# Reading an antibody interface with YfbT, swap by swap

The target is YfbT, a sugar phosphatase from Actinomycetes.

Target sequence: MKISAVLFDVDGVLLDSAGAHRRVWDAWSAARGLDPEKVWELTFGRRPEDTVRDVAAHLDPATERKTLDRLLAEEMGSIQPIEGAADLLNSLSGAPWAIVTSGARDFVEARFAATGLPLPAVRVYASDVRHAKPAPDCFTLAASRLGVPASECLVVEDAPAGIQAAVAAGCIAVGLTTTHTEDALAQARVCVASLADVRSLLTAYGVGAGGS

The binder is an antibody Fv, with each chain numbered sequentially.

Starting design: VH: DVQLQESGPSLVKPSQTLSLTCSVTGDSITSGYWSWIRKFPGNRLEYMGFVSYSGNEFYNPSLKSRISITRDTSKNQYYLDLNSVTTEDTATYYCANLRRDYWGQGTLVTVSA VL: DIVLTQSPATLSVTPGNSVSLSCRASQSLIFHLHWYQQKSHESPRLLIKYVPLLASGIPSRFSGSGSGTDFTLSINSVETEDFGMYFCQQSEQPLFTFGGGTKLEIK

In silico complex, binder last:
């Protein structure tokens, strides 16, 4: 078995952003008299406008999306890299890799610039695909843009929908237990607790600085 | 702290059923995969099978006509029944959860007339 | 069934020296090769979970390497507490299997 490329999710994998997203939704919910726990439960794996439609059908999703984007921008300084992200990404400078995210292009790129994480040439955002995770579209597109068979792509994901998308794409799915338990990520080929462990797996297969 | 403890007879006669209990404390058997593994004289380890959190079962094909692994979630226990034992079933029996790295202390069961 | 063949069956070593233990799988494995230590009258102790990843609390003198069908457990500077049995184990397929073991003993 060969690993020729790495596909990273962003939130919960490279950026420690769950707290910021939770605070944004809690603030938005409170201002509208909504139950923040119920709203938060409906955010997983979904675009913000879809969550708004489900919890507040009387509000315009486009207007509310702008409010949520503004609230998230105010959290920009609180979003830091996941431990080991910079070391791992810098070790891949010669290897094909991509980010694959449900996040908005402008926000994600601003976060990478502000945190100093390297941006890969290949990036797949929510707007690039018709069907969101758990559909395989985003990982299939990333593999295609890298010119690598999906079966040779290792995907690093922290969420069940992302693991399902990676498996459906035929990728090698590695679960990172930053936001979900190993049981929740059971479809992954293996679950690990840290990006240092991801780096060790990649090195064992000749990917990264130690492999050449 | 998680503990797995095997209990049951240390001596079983040929043709009888070997029945063991694994008592689990510190974690719930309503999640994960709960296994039985045995070590023969001469240090050979054999995976016997599991019962899962959803009640699904897997058995070693060499044992499948004789083995049953069941659970009682209200007691947080799971069980091994091995029918029609022979002296070749003499071994140390372990309950285990391999994914979580849980092992019981093991219990030696001797099958002898 | 995936057959795991360990060699040597017995390895004698003077404390302080380094050793390597071999495990060969009859089929290619993807991450799903593990290493255990078992001392007399104890339960198996996980050393390497998904080669090459070191299990929690295991000293760094232990390391796992290899991929595909050929795997190695290395012990750098063997200590007296390291003597005992070592088993590889695969979880690639539902009938999990163990190697026949390598006994590490004092020279």
């Amino acid at each position: 078995m060969k690993i020729s490329a790495v596909l990273f999710d962003v939130d919960g994998v490279l950026l420690d952003s769950a707290g910021a997203h939770r605070r944004v939704w809690d603030a938005w919910s409170a201002a509208r008299g909504l139950d923040p726990e119920k709203v938060w439960e409906l955010t997983f794996g979904r675009r913000p406008e879809d969550t708004v439609r489900d919890v507040a059908a009387h509000l315009d999703p486009a207007t509310e999306r702008k409010t949520l984007d503004r609230l998230l921008a105010e959290e920009m300084g609180s979003i830091q890299p996941i431990e080991g992200a910079a070391d791992l990404l810098n070790s891949l400078s010669g290897a094909p890799w991509a980010i694959v995210t449900s996040g908005a292009r402008d926000f994600v790129e601003a976060r990478f610039a502000a945190t100093g994480l390297p941006l890969p040439a290949v990036r797949v955002y929510a707007s690039d695909v018709r069907h969101a995770k758990p559909a395989p579209d985003c990982f299939t597109l990333a593999a295609s843009r890298l010119g690598v068979p999906a079966s040779e792509c290792l995907v690093v994901e922290d969420a069940p929908a992302g693991i399902q998308a990676a498996v459906a794409a035929g990728c090698i799915a590695v679960g990172l237990t930053t936001t979900h338990t190993e049981d929740a990520l059971a479809q992954a080929r293996v679950c690990v607790a840290s990006l240092a462990d991801v780096r060790s797996l990649l090195t064992a297969y000749g990917v990264g600085a130690g492999g050449s | 702290d998680v503990q797995l403890q095997e209990s049951g007879p240390s001596l079983v006669k040929p043709s009888q059923t070997l029945s063991l209990t694994c008592s689990v404390t510190g974690d719930s058997i309503t999640s994960g995969y709960w296994s039985w593994i045995r070590k023969f004289p001469g240090n050979r380890l054999e995976y016997m099978g599991f019962v899962s959190y959803s009640g699904n079962e897997f058995y070693n094909p060499s044992l499948k006509s004789r083995i049953s692994i069941t659970r009682d979630t209200s007691k947080n226990q799971y069980y091994l029944d091995l029918n029609s034992v022979t002296t070749e079933d003499t071994a140390t029996y372990y309950c285990a959860n391999l994914r979580r790295d849980y092992w019981g202390q093991g219990t030696l069961v001797t099958v002898s007339a | 069934d995936i057959v795991l063949t360990q060699s040597p069956a017995t390895l004698s070593v003077t404390p302080g020296n380094s050793v390597s233990l071999s495990c060969r799988a009859s089929q290619s494995l993807i991450f799903h090769l593990h290493w255990y230590q078992q001392k007399s009258h104890e339960s198996p102790r996980l050393l390497i979970k998904y080669v090459p990843l070191l299990a929690s609390g295991i000293p760094s003198r232990f390391s796992g390497s290899g991929s595909g069908t050929d795997f190695t457990l290395s012990i750098n500077s063997v200590e007296t507490e390291d003597f005992g049995m070592y088993f590889c184990q695969q979880s690639e397929q539902p009938l999990f299997t163990f190697g026949g073991g390598t006994k590490l003993e004092i020279k």

The site joins the target's N-terminus to residues near its C-terminus. It offers a largely hydrophobic patch (I172, V190, L201, A204, Y205) and the charged E182, D183, R189 and D197. Binder residues are always marked VH or VL, while unmarked residues belong to the target. All structures and binding outcomes here are computational estimates, and none has been measured.

## VH G32R, VL I30W and VL H32Y

VH G32 has no steady contact, VL I30 rests against M1 and R189, and VL H32 hydrogen-bonds to the R189 backbone. What do three larger side chains do?

Result: The swaps are predicted to weaken binding greatly, and the model cannot place the antibody reliably. Crowding is plausible, though no single swap can be blamed. The starting design stays.

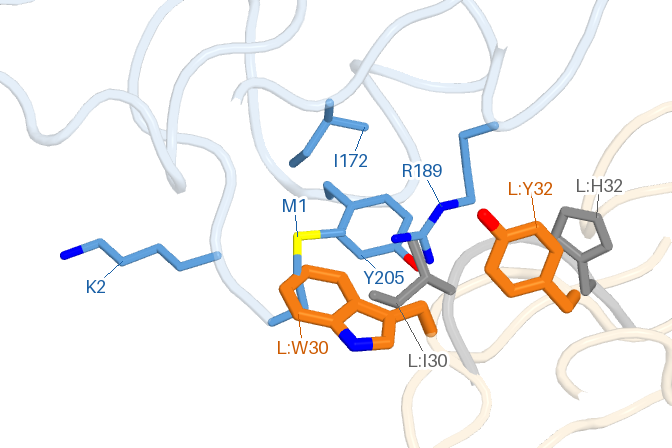
VL I30W and VL H32Y are overlaid on the earlier pose near M1, I172 and R189, with old side chains gray, new ones orange and target residues blue. These views use one predicted model apiece and draw its polar contacts as dashes; the discussion ignores those that don't recur across predictions.

## VH G32R, VH R100L and VL Y50S

VH R100 forms a salt bridge with D183, and VL Y50 lies against V190. How does replacing both play out alongside arginine at the contact-free VH G32?

Result: This variant is expected to be a far weaker binder and has no dependable pose. Leucine cannot form the salt bridge and serine offers little packing surface, so either could contribute, as could the recurring VH G32R.

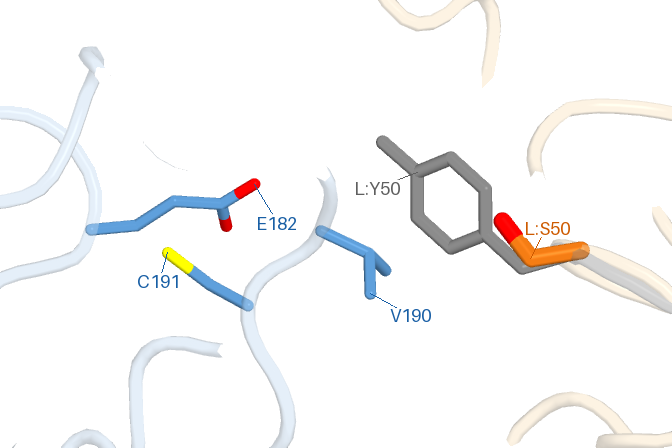
VL Y50S is overlaid on the earlier pose beside E182, V190 and C191.

## VL S28T, VL I30V and VL F31E

VL S28 grazes M1, VL I30 meets M1 and R189, and VL F31 spreads across I172, R189, V190, L201 and Y205. What follows from two modest changes and a new charge?

Result: Predicted binding diminishes sharply, and the docking becomes uncertain. Burying glutamate among hydrophobic residues is costly, which makes VL F31E a reasonable but unproven suspect.

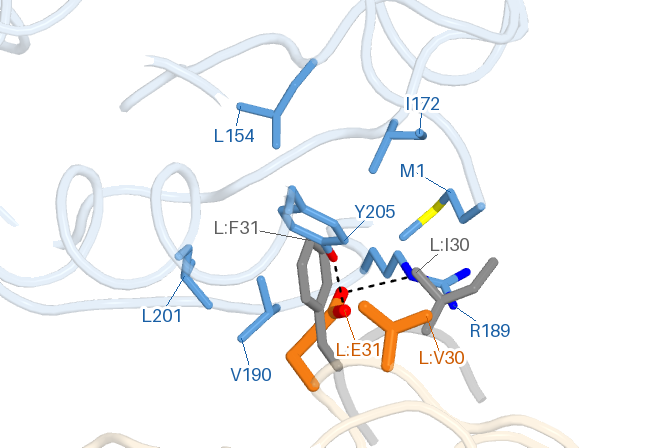
VL F31E and VL I30V are shown with M1, I172, R189, V190, L201 and Y205.

## VH Y53F, VL F31L and VL P52V

VH Y53 lacks a steady contact, VL F31 covers the hydrophobic patch, and VL P52 meets S200, L201 and A204. How does the site take three nonpolar replacements?

Result: Together they are predicted to strengthen binding, and this becomes the best design so far. VH F53 packs against D183, VL L31 against M1, V190 and Y205, and VL V52 against L201 and A204. Backbone hydrogen bonds appear from VH G32 to D183 and from VL G66 to Y205, while VL S67 leaves Y205. The smaller VL side chain at 31 may let the loops settle differently, but the credit is shared.

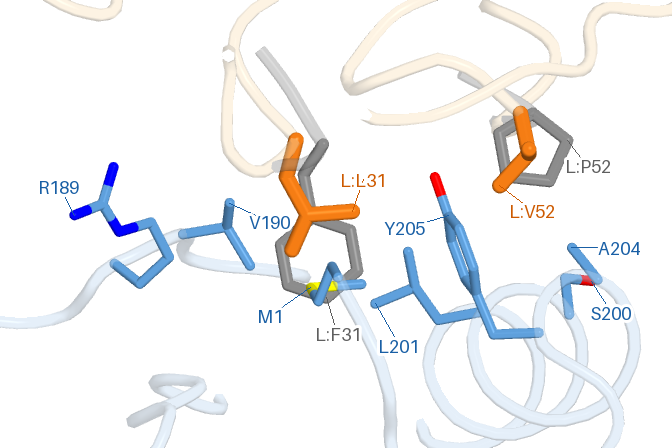
VL F31L and VL P52V are shown with M1, V190, L201, A204 and Y205.

## VL V51E

VL V51 only brushes Y205. Does a longer, charged side chain make a difference?

Result: Predicted binding is essentially unchanged, so the swap is not kept. VL E51 packs against and hydrogen-bonds to Y205, and VL S67 returns to that ring. However, the VL G66 bond and the contact between VL L31 and M1 disappear, so gains and losses may cancel.

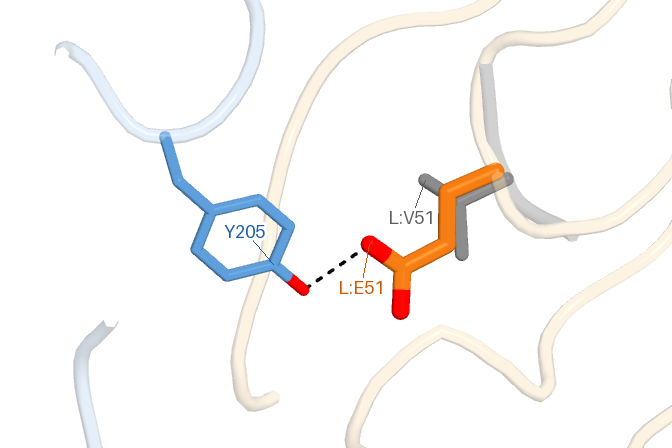
VL V51E is shown beside Y205.

## VH G32R, VH F53Q and VL L53K

VH G32 bonds to D183 through its backbone, VH F53 leans on D183, and VL L53 contacts D197 and L201. What happens with polar side chains near these aspartates?

Result: A much weaker binder is expected, with no settled pose. Every variant containing VH G32R has fared this way, suggesting that arginine fits poorly there, although it is never tested alone. Losing two hydrophobic side chains could also matter.

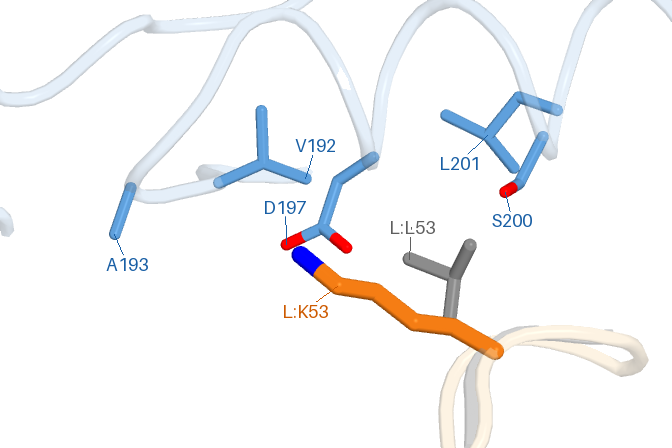
VL L53K is overlaid on the earlier pose near D197, S200 and L201.

## VH S31T, VL H32R and VL V51E

VH S31 hydrogen-bonds to D183, VL H32 bonds to the R189 backbone, and VL V51 skims Y205. How does a combination that puts arginine beside arginine fare?

Result: It is predicted to boost binding, and all three swaps carry forward. VL R32 keeps the backbone bond and packs against R189 despite their like charges. VL E51 and the VL L31 backbone both bond to Y205, while VH T31 only grazes D183. As with VL V51E alone, VL S67 regains Y205, VL G66 loses its bond and VL L31 leaves M1.

Since VL V51E alone was neutral, the gain probably needs at least one of the other swaps. The added packing from VL R32 is a candidate.

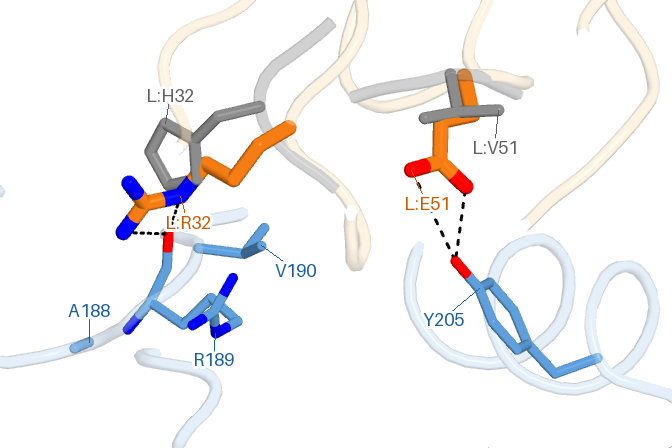
VL H32R and VL V51E are shown with R189, V190 and Y205.

## VH T31H, VL I30T and VL L31V

VH T31 brushes D183. VL I30 packs against M1, I172 and R189, with a backbone bond to R189, while VL L31 covers V190, L201 and Y205. What comes of histidine in VH and two shorter side chains in VL?

Result: Binding is predicted to weaken substantially. VH H31 stays marginal, VL T30 scarcely reaches R189, and VL V31 shifts to M1, R189 and V190. VL L53 gains S200, but VL V52 loses L201, VL S67 loses Y205, and the salt bridge from VL E92 to R189 breaks. The shorter pair probably fills the patch poorly.

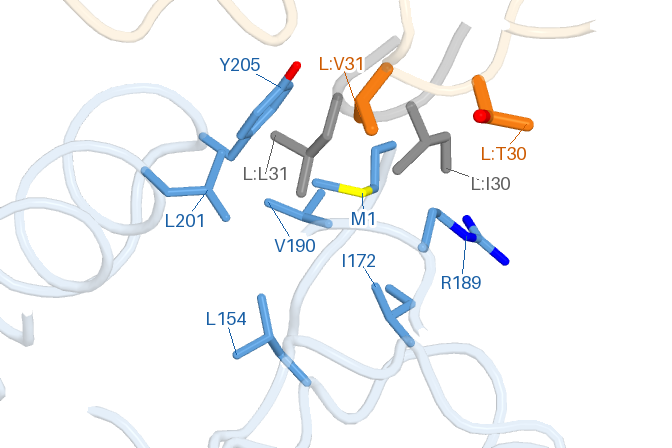
VL L31V and VL I30T are shown with M1, I172, R189, V190, L201 and Y205.

## VH T31L

VH T31 makes only glancing contact with D183. What does leucine change?

Result: Predicted binding holds steady, and threonine stays. Leucine also just skims D183, suggesting that this position contributes little.

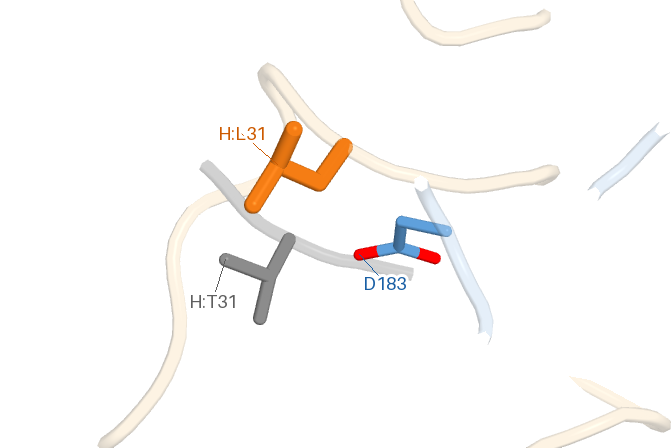
VH T31L is shown beside D183.

## VH R99H, VL L31F and VL L53R

VH R99 grazes E182, VL L31 sits on V190, L201 and Y205, and VL L53 meets D197 and L201. What happens when phenylalanine returns with two other swaps?

Result: The variant is expected to bind far more weakly, and its placement is unresolved. Phenylalanine was accommodated in the starting design, so it may not be the sole cause. Like lysine earlier, VL R53 might suit D197 but not the hydrophobic L201.

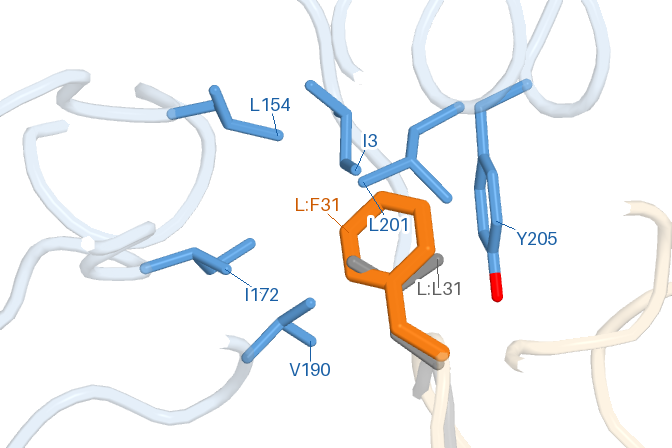
VL L31F is overlaid on the earlier pose among I172, V190, L201 and Y205.

## VL L31F, VL Y50W and VL L53Y

VL L31 occupies the hydrophobic patch, VL Y50 touches V190, and VL L53 rests on D197 and L201. How do larger aromatics fare at all three?

Result: They are predicted to diminish binding greatly. Yet VL F31 spreads to L154, I172 and R189, VL W50 adds V192, L201 and a backbone bond to Y205, and VL Y53 hydrogen-bonds to D197. Meanwhile, VL V52 loses L201 and VL S67 loses Y205. Bulky rings may displace their neighbours, but the contacts do not explain so large a drop.

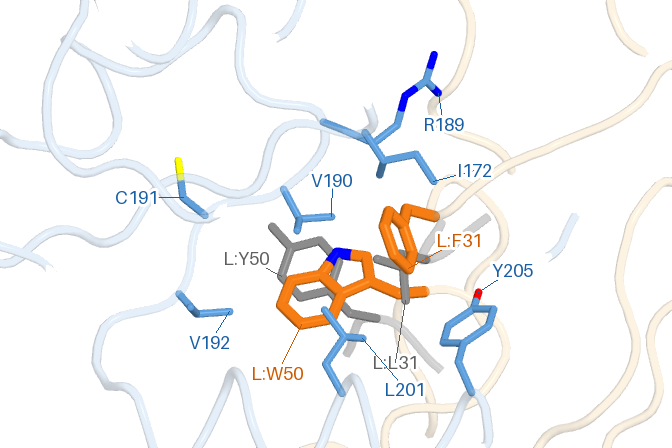
VL L31F and VL Y50W are shown with I172, V190, V192, L201 and Y205.

## VL L31I, VL E51F and VL E92Y

VL L31 contacts V190, L201 and Y205, VL E51 bonds to Y205, and VL E92 pairs with R189. What follows from a leucine isomer and two rings in place of acids?

Result: A far weaker binder is expected, and no trustworthy pose emerges. The salt bridge becomes impossible, and removing negative charge may make the closeness of VL R32 and R189 harder to tolerate. Altered packing could contribute too.

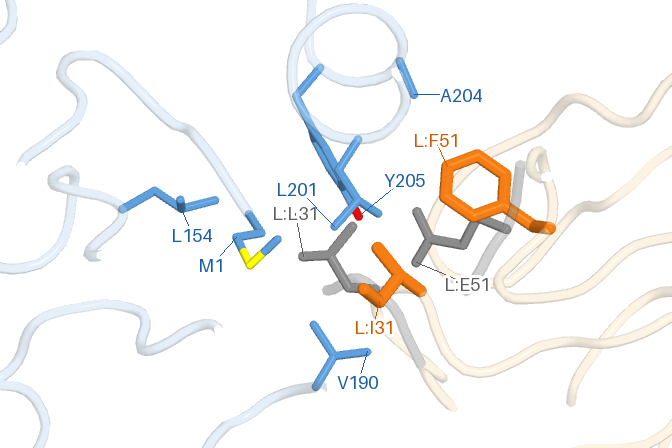
VL L31I and VL E51F are shown with V190, L201, A204 and Y205.

## VL L29F

VL L29 makes only faint contact with Y205. Does an aromatic ring matter here?

Result: This swap is predicted to strengthen binding and joins the best design so far. VL F29 itself merely brushes M1 and Y205. Its neighbour VL I30, however, gains packing against K2, I3 and Y205 while giving up packing against R189. The benefit therefore seems indirect, through repositioning of CDR-L1.

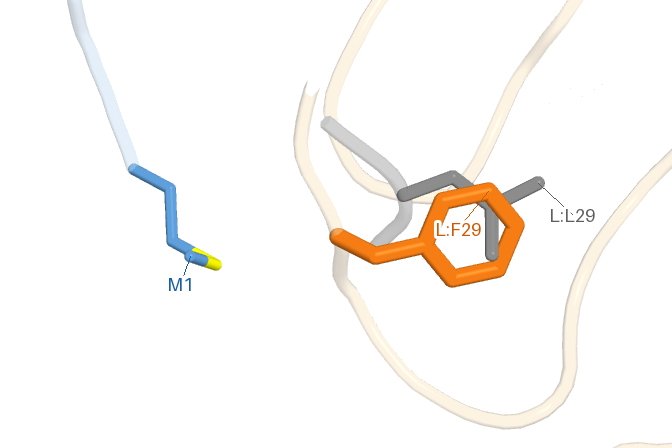
VL L29F is shown near M1.

## VH Y33I, VH R100K and VL F96Y

VH Y33 skims A186, VH R100 now only grazes D183, and VL F96 has no steady contact. What do swaps at these outlying positions do?

Result: They are predicted to weaken binding and are not kept. None of the new residues holds a steady contact, although VH R99 gains a salt bridge with E182. The contacts leave the decline largely unexplained, and the old side chains may help support the loops.

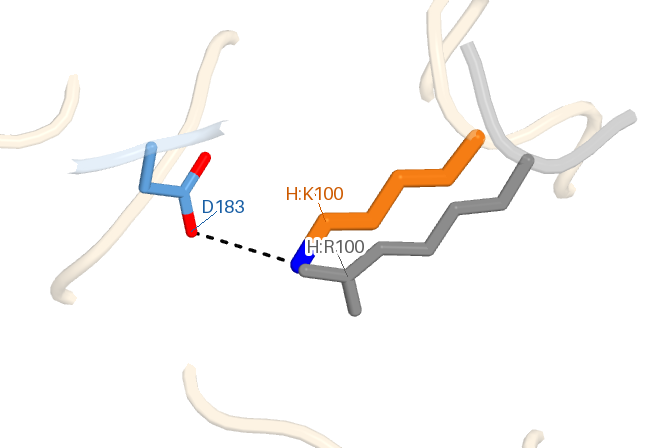
VH R100K is shown near D183.

## VL L95P

VL L95, in CDR-L3, has no lasting contact with the target. Does proline's rigid backbone have an effect?

Result: Binding is predicted to stay about level, so leucine remains. Proline makes no steady contact either, and the loop apparently tolerates it.

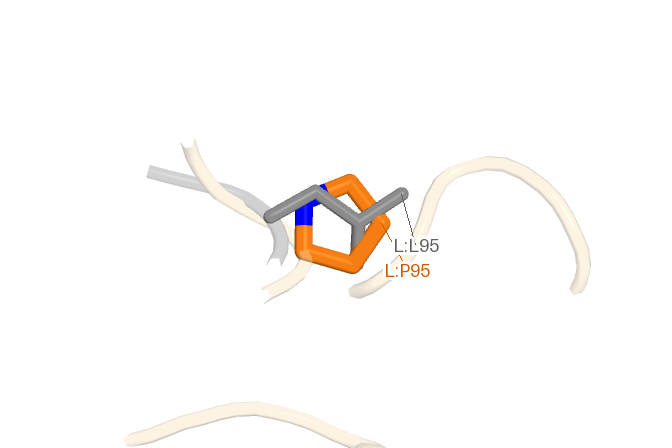
VL L95P is shown with no target residue close enough to draw.

## VL F96Y

VL F96 also lacks a steady target contact. What does adding a hydroxyl do on its own?

Result: The variant is expected to be a comparable binder and is not adopted. Tyrosine finds no steady partner on the target. This points to VH Y33I, VH R100K or the combination as the source of the earlier decline.

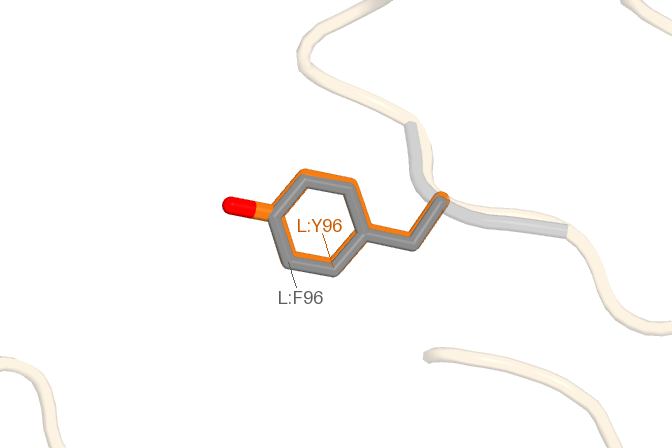
VL F96Y is shown with no target residue within drawing range.

## The final design

The best design overall carries VH S31T and VH Y53F, together with VL L29F, VL F31L, VL H32R, VL V51E and VL P52V. It is expected to be a far stronger binder than the start, and its interface is modelled with confidence.

Final sequences: VH: DVQLQESGPSLVKPSQTLSLTCSVTGDSITTGYWSWIRKFPGNRLEYMGFVSFSGNEFYNPSLKSRISITRDTSKNQYYLDLNSVTTEDTATYYCANLRRDYWGQGTLVTVSA VL: DIVLTQSPATLSVTPGNSVSLSCRASQSFILRLHWYQQKSHESPRLLIKYEVLLASGIPSRFSGSGSGTDFTLSINSVETEDFGMYFCQQSEQPLFTFGGGTKLEIK

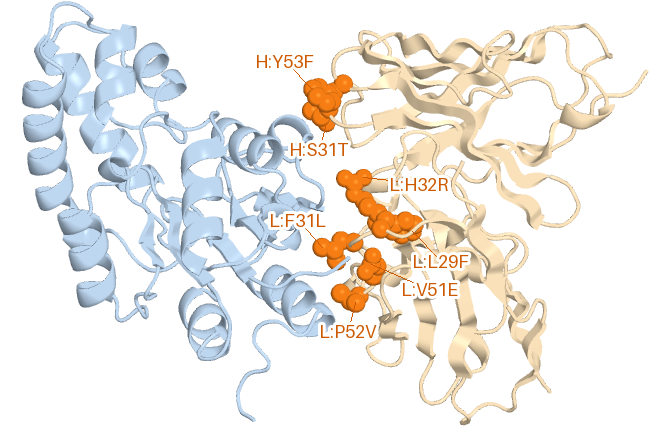
The whole final complex shows the target in pale blue, the binder in pale orange and the side chains that differ from the start as orange spheres.

## What this target wants from a binder

The predictions favor an interface carried mainly by CDR-L1 and CDR-L2, with medium-sized hydrophobic side chains at its centre. VL I30 meets the N-terminus and Y205, VL L31 covers V190, L201 and Y205, and VL V52 and VL L53 flank L201. VL Y50 adds a ring against V190. Behind them, VL F29 gives the only gain traced to a single swap, apparently by positioning its neighbour.

Around this core, the models favor VL R32 bonding to the R189 backbone and VL E92 pairing with that residue's charge. Y205 accepts a hydrogen bond with VL E51, though that swap is neutral alone. At D183, the preferred arrangement is a backbone bond from VH G32 and packing from VH F53.

The predictions argue against arginine at VH 32, charges at VL 31 or VL 53, shortening VL I30 and VL L31, crowding the patch with large rings, and removing VL E92. These warnings all come from combined swaps, so each is tentative. Extra contacts alone are a poor guide, because a side chain can gain them while its neighbours lose theirs.